# Fitting a nanobody to a Streptomyces Imm50 protein

A phenylalanine in a target loop lies where all three binding loops (CDRs) of the starting nanobody meet. The target is an Imm50 family immunity protein from Streptomyces, possibly a single domain of it.

Target sequence: MSRVGGDPEDLLDLFDEFPELTGQALFSVHIDERDCRIDLGFENAGLPSRPRRAWVEQGLNAFEMHLTFFGIRDLVLEGWTGTPKHTVHFGWMEEGRTPARDSEVRMEIRGTGELICFTAQSVKLTDVRAYRASQAI

Starting nanobody: QVQLVESGGGLVQAGGSLRLSCGASGTRIWINTMGWYRQASGKQRELVASINVFGGTNYADSVKGRFTISRDNAKNTVYLQMNSLKPEDTAVYYCKAVDTLSYSNDEYWGQGTQVTVSS

Computed backbone of the complex, before any changes:
């Protein structure tokens, strides 16, 4: 099995720091109630900060990344249109409460008239794939 | 092998300030939830401040408005700025890392640095 695009620990090597996701396209939201998980897929312009050599040599100019959130509670989903979100605010909301565990996060993803908000016990970077986007930008 | 090394502790007068540092090796702080804990003599260790992988912070009620957690990913270092120190802030301060963005969920602790606030 290759380290490229598959293994979570290898995916972290693609970055010097957590990439800024505000303003990137949110193209995928997967909610699995049986596992209490949400997977968010983001399309990002350019390559990760530490791209694989082959990606640069192939002229790849975009990548998608997936964040998987586990142990979901307090899910709010408002105004969702079922269309890709090309400009969203992706952020952390602090309510002044002690988290139930150190890895807990409270997330807000806000677009024009749309809101996804939830608390998760943990989050993992689960996939990163580079490609060549055929559209301008 | 992950190591966390605290520094910046010492003796300070009440009302004074100190800045604690936690230098990490063997891990990248940005993939971890990083936290400061303290343990006064004869008491249980308690959370003081934490910063998650997205930059969200949390503080114990007893330190809100006086302490600030921050991080510098390039130096792989987490800081605790402690202002308006009180004698009850006297404790050993520990840095903690919880690996969040990988699947490990491993926890790591530093050795601690003593902070003593005189009245």
């Amino acid at each position: 099995m290759s380290r490229v695009g598959g293994d979570p620990e290898d995916l972290l090597d693609l970055f010097d720091e957590f990439p800024e996701l505000t303003g990137q396209a949110l193209f995928s939201v997967h909610i699995d109630e049986r596992d209490c998980r949400i997977d968010l897929g983001f399309e990002n312009a350019g390559l990760p900060s530490r791209p694989r050599r082959a990606w640069v040599e192939q002229g790849l100019n975009a990548f998608e990344m997936h964040l998987t959130f586990f142990g979901i509670r307090d899910l709010v989903l408002e105004g969702w249109t079922g269309t890709p979100k090309h400009t969203v605010h992706f952020g952390w909301m602090e309510e002044g409460r002690t988290p139930a565990r150190d890895s807990e996060v409270r997330m807000e993803i806000r677009g024009t008239g749309e809101l996804i908000c939830f608390t998760a016990q943990s989050v993992k970077l689960t996939d990163v794939r580079a490609y060549r986007a055929s559209q301008a930008i | 092998q992950v190591q966390l090394v605290e520094s910046g502790g010492g003796l300070v007068q009440a009302g004074g300030s100190l800045r604690l540092s936690c230098g990490a090796s063997g891990t990248r702080i940005w993939i971890n939830t990083m936290g400061w804990y303290r343990q006064a003599s004869g008491k249980q260790r308690e959370l003081v401040a934490s910063i998650n992988v997205f930059g969200g912070t949390n503080y114990a009620d007893s330190v809100k408005g006086r302490f600030t957690i921050s991080r510098d990913n390039a130096k792989n270092t987490v800081y605790l700025q402690m202002n308006s120190l009180k004698p009850e802030d006297t404790a050993v301060y520990y840095c903690k890392a919880v690996d969040t963005l990988s699947y490990s969920n491993d926890e790591y602790w530093g050795q601690g640095t003593q902070v003593t606030v005189s009245s």

Every structure here, and every gain, loss or tie, is computed rather than measured. Numbering is sequential along each chain, without antibody conventions. Mutations are always in the nanobody, and each design builds on the parent, the best design so far.

## S102G

In CDR3, S102 hydrogen-bonds through its backbone to target K124. What happens without its side chain?

Prediction: The design is more likely to bind, by the model, and becomes the parent. Glycine keeps the bond and may let the loop bend more comfortably, though no new contact explains the gain.

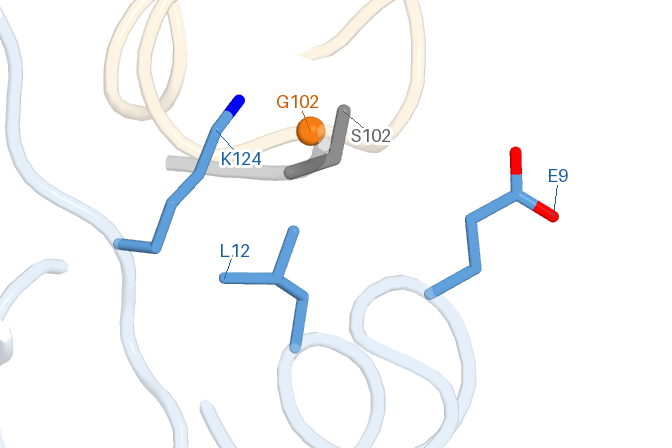
S102G near target E9, L12 and K124, with the old side chain gray, the new one orange and target residues blue. In every panel, a dashed line is a polar contact in that particular model; the text goes by what most predictions agree on, which may be fewer bonds.

## N58H/L101W/G102S

N58 in CDR2 grazes target R97, T98 and P99. In CDR3, L101 rests against target L12, V123 and K124, while G102 bonds to that lysine. How do two rings and a restored serine fare?

Prediction: This is a far poorer predicted binder, with no reliable placement on the target. Tryptophan may crowd the leucine's space, but the three effects cannot be separated.

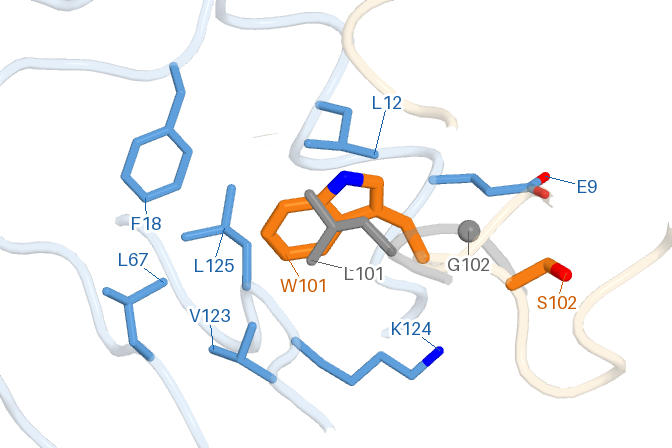
L101W and G102S near target L12, F18, V123 and K124.

## N58Y

The parent's N58 only skims the target's R97–P99 loop. Does tyrosine make a difference?

Prediction: Binding is about as likely as before, so the parent stays. Y58 lies against all three loop residues and hydrogen-bonds to target T98, yet these contacts bring no clear benefit.

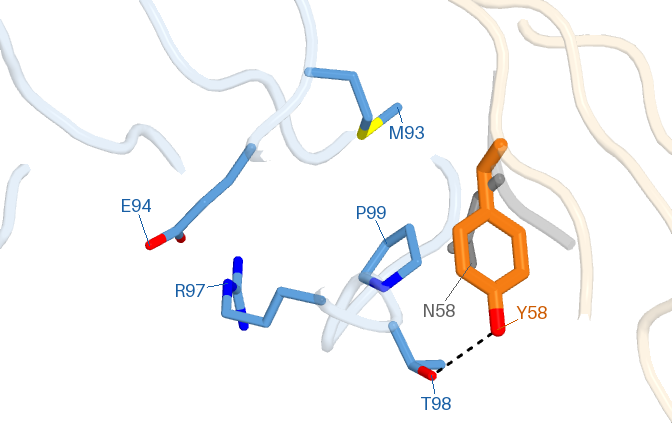
N58Y beside target R97, T98 and P99.

## T33N/L101E

T33 in CDR1 touches target D102 and bonds to its backbone, and L101 meets target L12, V123 and K124. What follows from asparagine and glutamate here?

Prediction: The model finds binding much less likely and settles on no dependable pose. Placing a charge among greasy side chains is plausibly costly, although T33N may contribute.

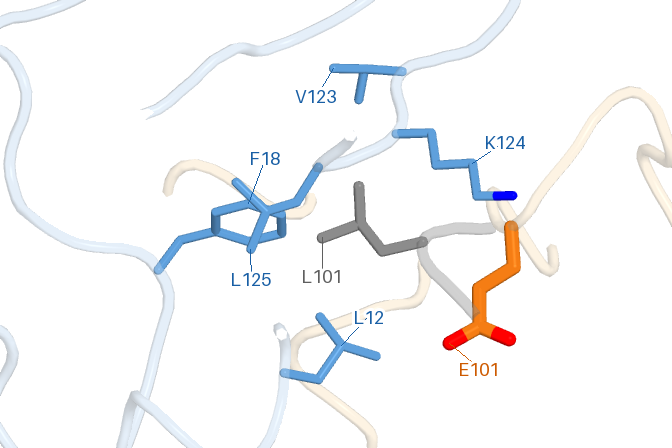
L101E among target L12, F18, V123 and K124.

## N58G

N58 still has only slight contact with target R97–P99. Does removing its side chain matter?

Prediction: The design is level with the parent, which is kept. G58 brushes target G96 and R97. With both glycine and tyrosine tolerated, this position seems to carry little of the interface.

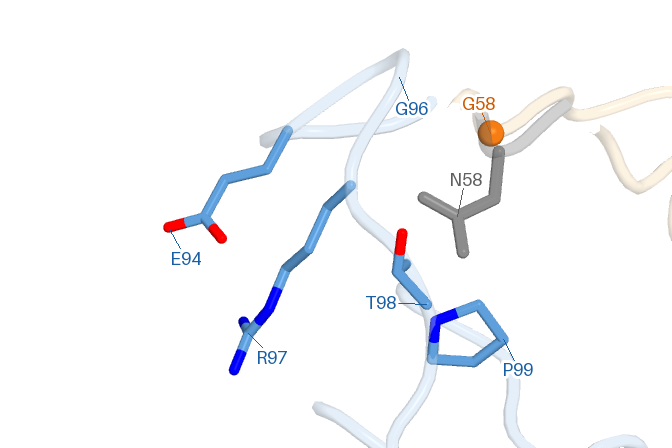
N58G beside target G96, R97, T98 and P99.

## I31P/N58Y/D99E

I31 in CDR1 leans on target L12, N58 skims target R97–P99, and D99 in CDR3 has no lasting contact. What do the three mutations do together?

Prediction: They give a better predicted binder, and all pass to the new parent. P31 still touches target L12, Y58 again bonds to target T98, and E99 just reaches target K124. Nanobody L101 trades target L12 for F18 and gains a backbone bond with L125, while nanobody S104 bonds to target K124. Since N58Y alone was neutral, the gain probably needs at least one of the other mutations.

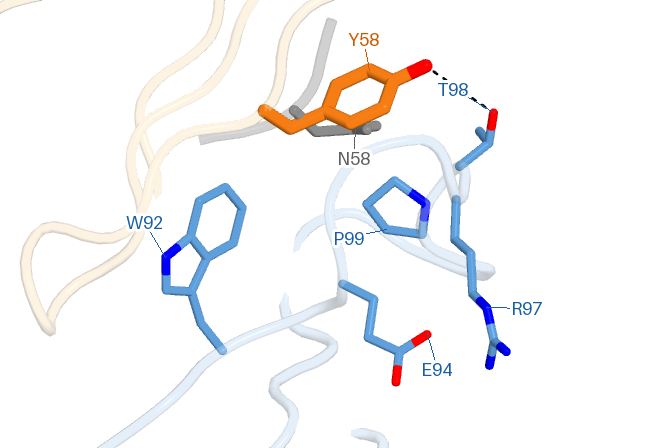
N58Y near target W92, R97, T98 and P99.

## W30Y/V53I

W30 in CDR1 covers target L12 and F15–F18 and bonds to the D16 backbone. V53 in CDR2 lightly touches target F18 and V123. How do a smaller ring and a longer chain fare?

Prediction: Binding becomes far less likely, by the model. I53 meets target F18, but Y30 loses target F15 and D16, bonding to the L12 backbone instead. Hydrogen bonds to target E17 and K124 also vanish. Tryptophan's breadth may be needed, though neither mutation is tested alone.

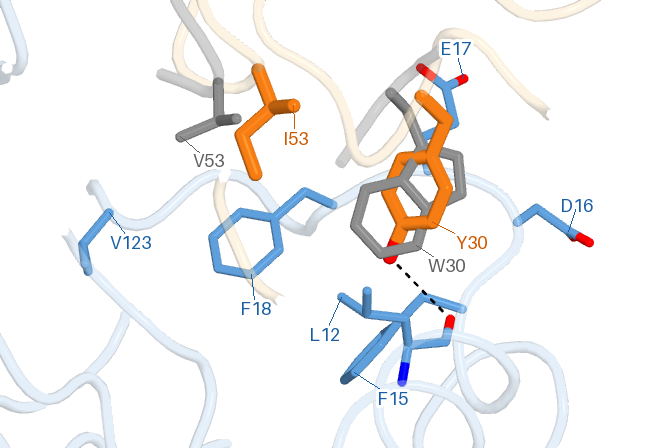
W30Y and V53I near target L12, F15, D16, E17 and F18.

## F54W/G102D/N105P

F54 in CDR2 fills a hydrophobic pocket of target F18, L21, L67, F69, V105, M107 and V123. G102 and N105 in CDR3 both bond to target K124. What comes of changing all three?

Prediction: A much poorer predicted binder results, and its position is unresolved. Tryptophan may overfill the pocket, or aspartate and proline may distort CDR3.

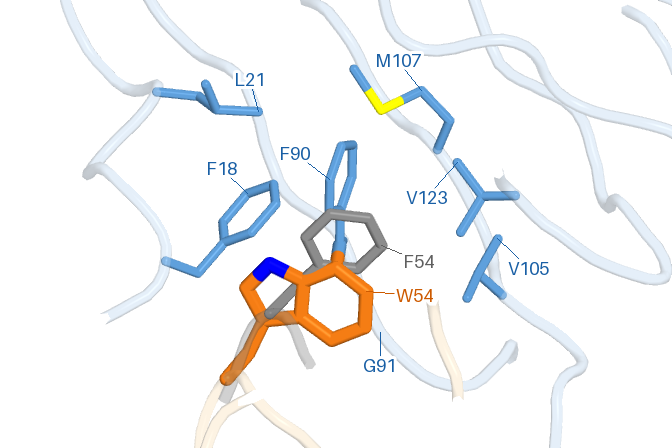
F54W among target F18, L21, V105, M107 and V123.

## S104N

S104 in CDR3 makes a backbone hydrogen bond to target K124. How does asparagine compare?

Prediction: By the model, this design is less likely to bind. N104 loses the bond and hardly reaches the lysine, while nanobody R28 sits near the like-charged target R50. A small shift in the loop could explain the lost bond.

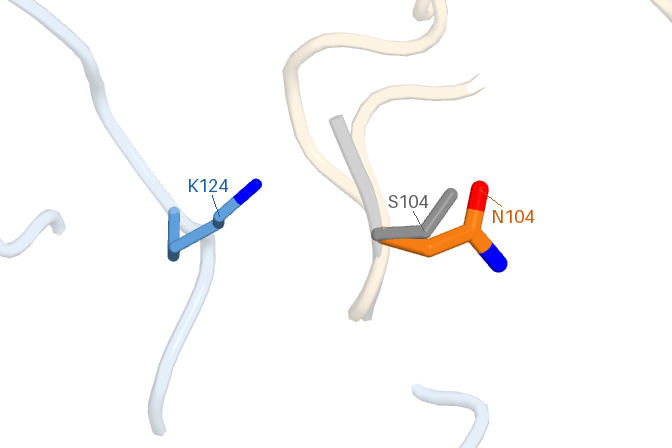
S104N beside target K124.

## L101F

L101 contacts target F18, V123 and K124 and pairs its backbone with L125. What does an aromatic ring do here?

Prediction: The modelled chance of binding falls sharply, and no trustworthy pose emerges. This lone mutation suggests that hydrophobicity is not enough. Leucine's size and shape probably let the two backbones meet.

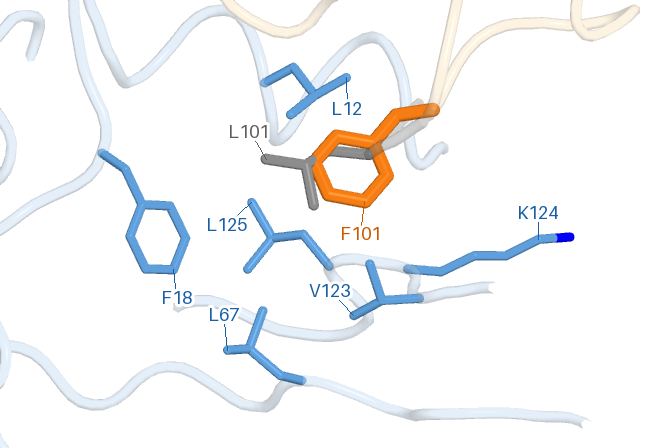
L101F among target F18, V123, K124 and L125.

## K96P

K96, at the base of CDR3, forms a salt bridge with target D102. What is the effect of proline?

Prediction: The design is far less likely to bind, and the model cannot place it with confidence. Proline removes the positive charge and may also disrupt the strand supporting CDR3.

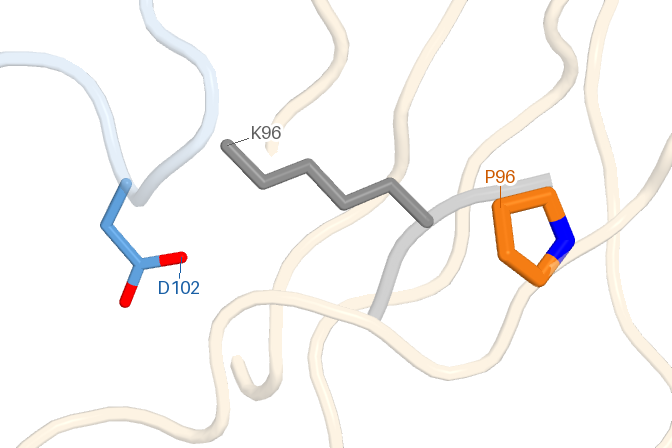
K96P beside target D102.

## N52V/F54M/L101F

N52 in CDR2 grazes target W92 and V105, F54 occupies the pocket, and L101 lies along target V123–L125. How does this hydrophobic trio of replacements fare?

Prediction: It makes a far poorer predicted binder. The pose shifts, V52 just brushes target R97, and M54 retains only target F18 from the pocket. F101 touches more residues, including target L12 and F90, but lacks the backbone bond to L125. Its ring apparently fits only in a different arrangement, here with the pocket largely vacated.

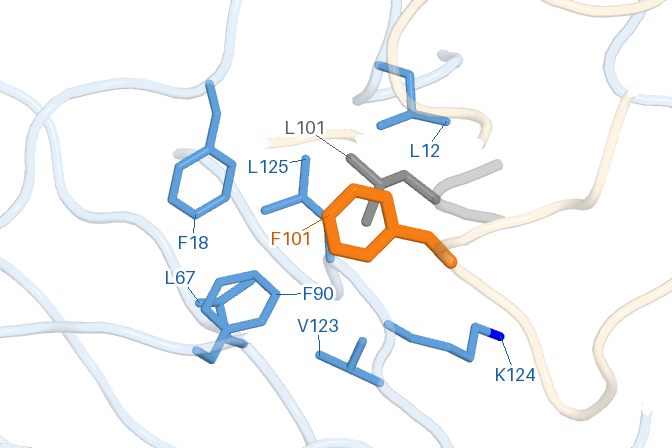
L101F near target L12, F18, F90, V123 and L125.

## R28K/Y103K/N105F

R28 in CDR1 touches target L12 and forms a salt bridge with D13. In CDR3, Y103 contacts target P8 and E9, and N105 bonds to target K124. What do two lysines and a phenylalanine bring?

Prediction: Binding is much less likely, by the model, with no convincing pose. Phenylalanine cannot make asparagine's side-chain bonds, and K103 may repel target K124, but the cause remains uncertain.

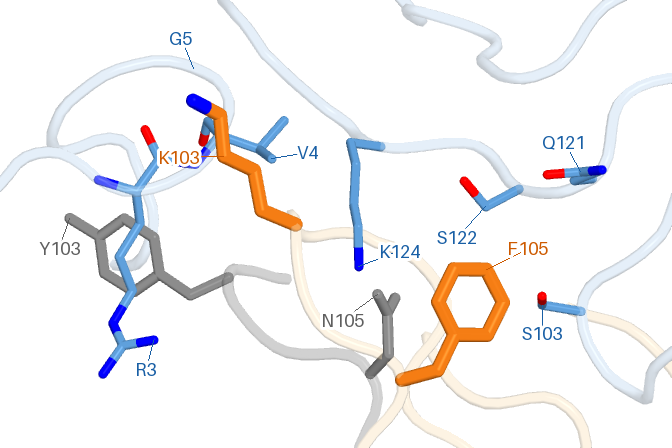
Y103K and N105F, overlaid on the parent's pose, near target R3, S122 and K124.

## P31W/Y103G

P31 touches target L12, while Y103 lies against target P8 and E9 and bonds to the latter through its backbone. What if CDR1 gains a large ring as CDR3 loses one?

Prediction: The pair yields a better predicted binder and is carried forward. W31 spans target E9 and L12, and G103 only grazes target K124. Nanobody L101 regains target L12 and cedes V123 to nanobody T100, while the salt bridge to target D13 disappears. Tryptophan may take over the helix surface that tyrosine leaves, but neither mutation can be credited alone.

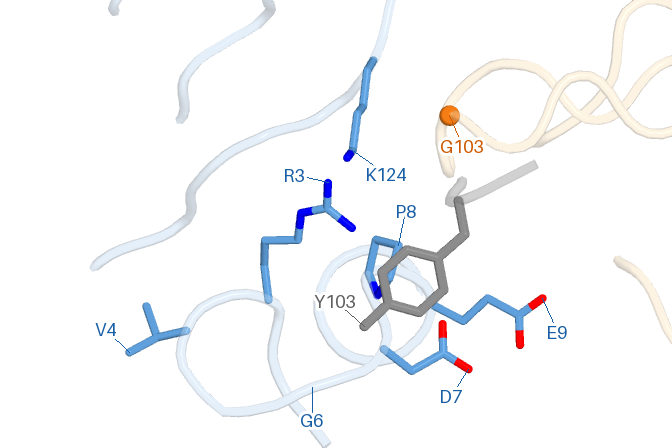
Y103G near target P8, E9 and K124.

## T33L/T100L

T33 contacts target D102 and S103, and T100 in CDR3 contacts target V123. How do leucines compare with these threonines?

Prediction: The model rates binding far less likely, so the parent stands. The pose moves, L33 meets target W92 instead, and L100 makes only glancing contacts. Nanobody F54 loses target V123, suggesting that added bulk at one or both positions unseats the interface.

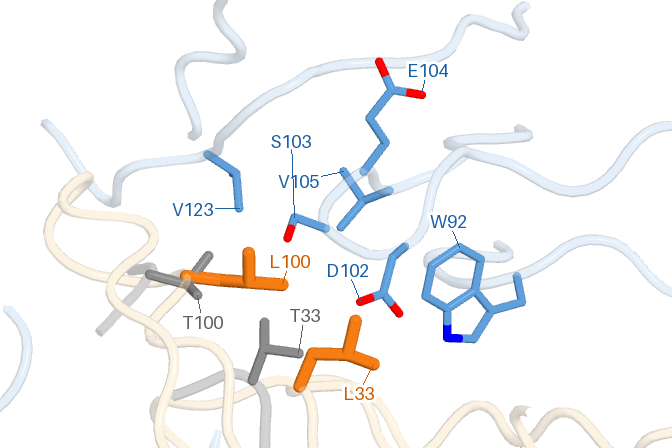
T33L and T100L near target W92, D102, S103 and V123.

## What this target wants

The best design overall is the one from P31W/Y103G. It carries I31W/N58Y/D99E/S102G/Y103G relative to the start and is a far better predicted binder, with a confidently modelled interface.

Final nanobody: QVQLVESGGGLVQAGGSLRLSCGASGTRIWWNTMGWYRQASGKQRELVASINVFGGTYYADSVKGRFTISRDNAKNTVYLQMNSLKPEDTAVYYCKAVETLGGSNDEYWGQGTQVTVSS

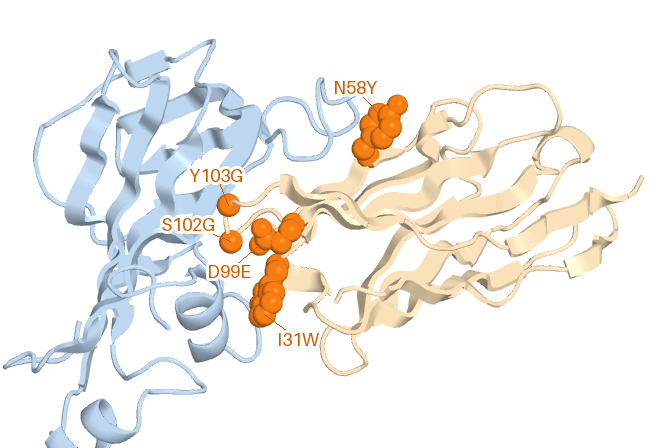
The final complex, with the target pale blue, the nanobody pale orange and side chains that differ from the start as orange spheres.

The predictions favor a hydrophobic core around target F18. Nanobody F54 fills the pocket, W30 covers the neighboring loop, and L101 packs beside target L12 while bonding to the L125 backbone. Around this core, they favor a positive K96 facing target D102, which nanobody Y37 also bonds, and small threonines at nanobody positions 33 and 100. The evidence is clearest for L101 and K96, each changed alone.

In CDR3, the model prefers glycine to serine at 102 and serine to asparagine at 104. It also favors W31 against the target helix when paired with G103. Nanobody position 58 is permissive. Like charges remain close, nanobody R28 to target R50 and nanobody E107 to target D102, and relieving them is untested.

The predictions argue against rings or a negative charge at 101, proline at 96 and, more tentatively, resizing the aromatics at 30 and 54.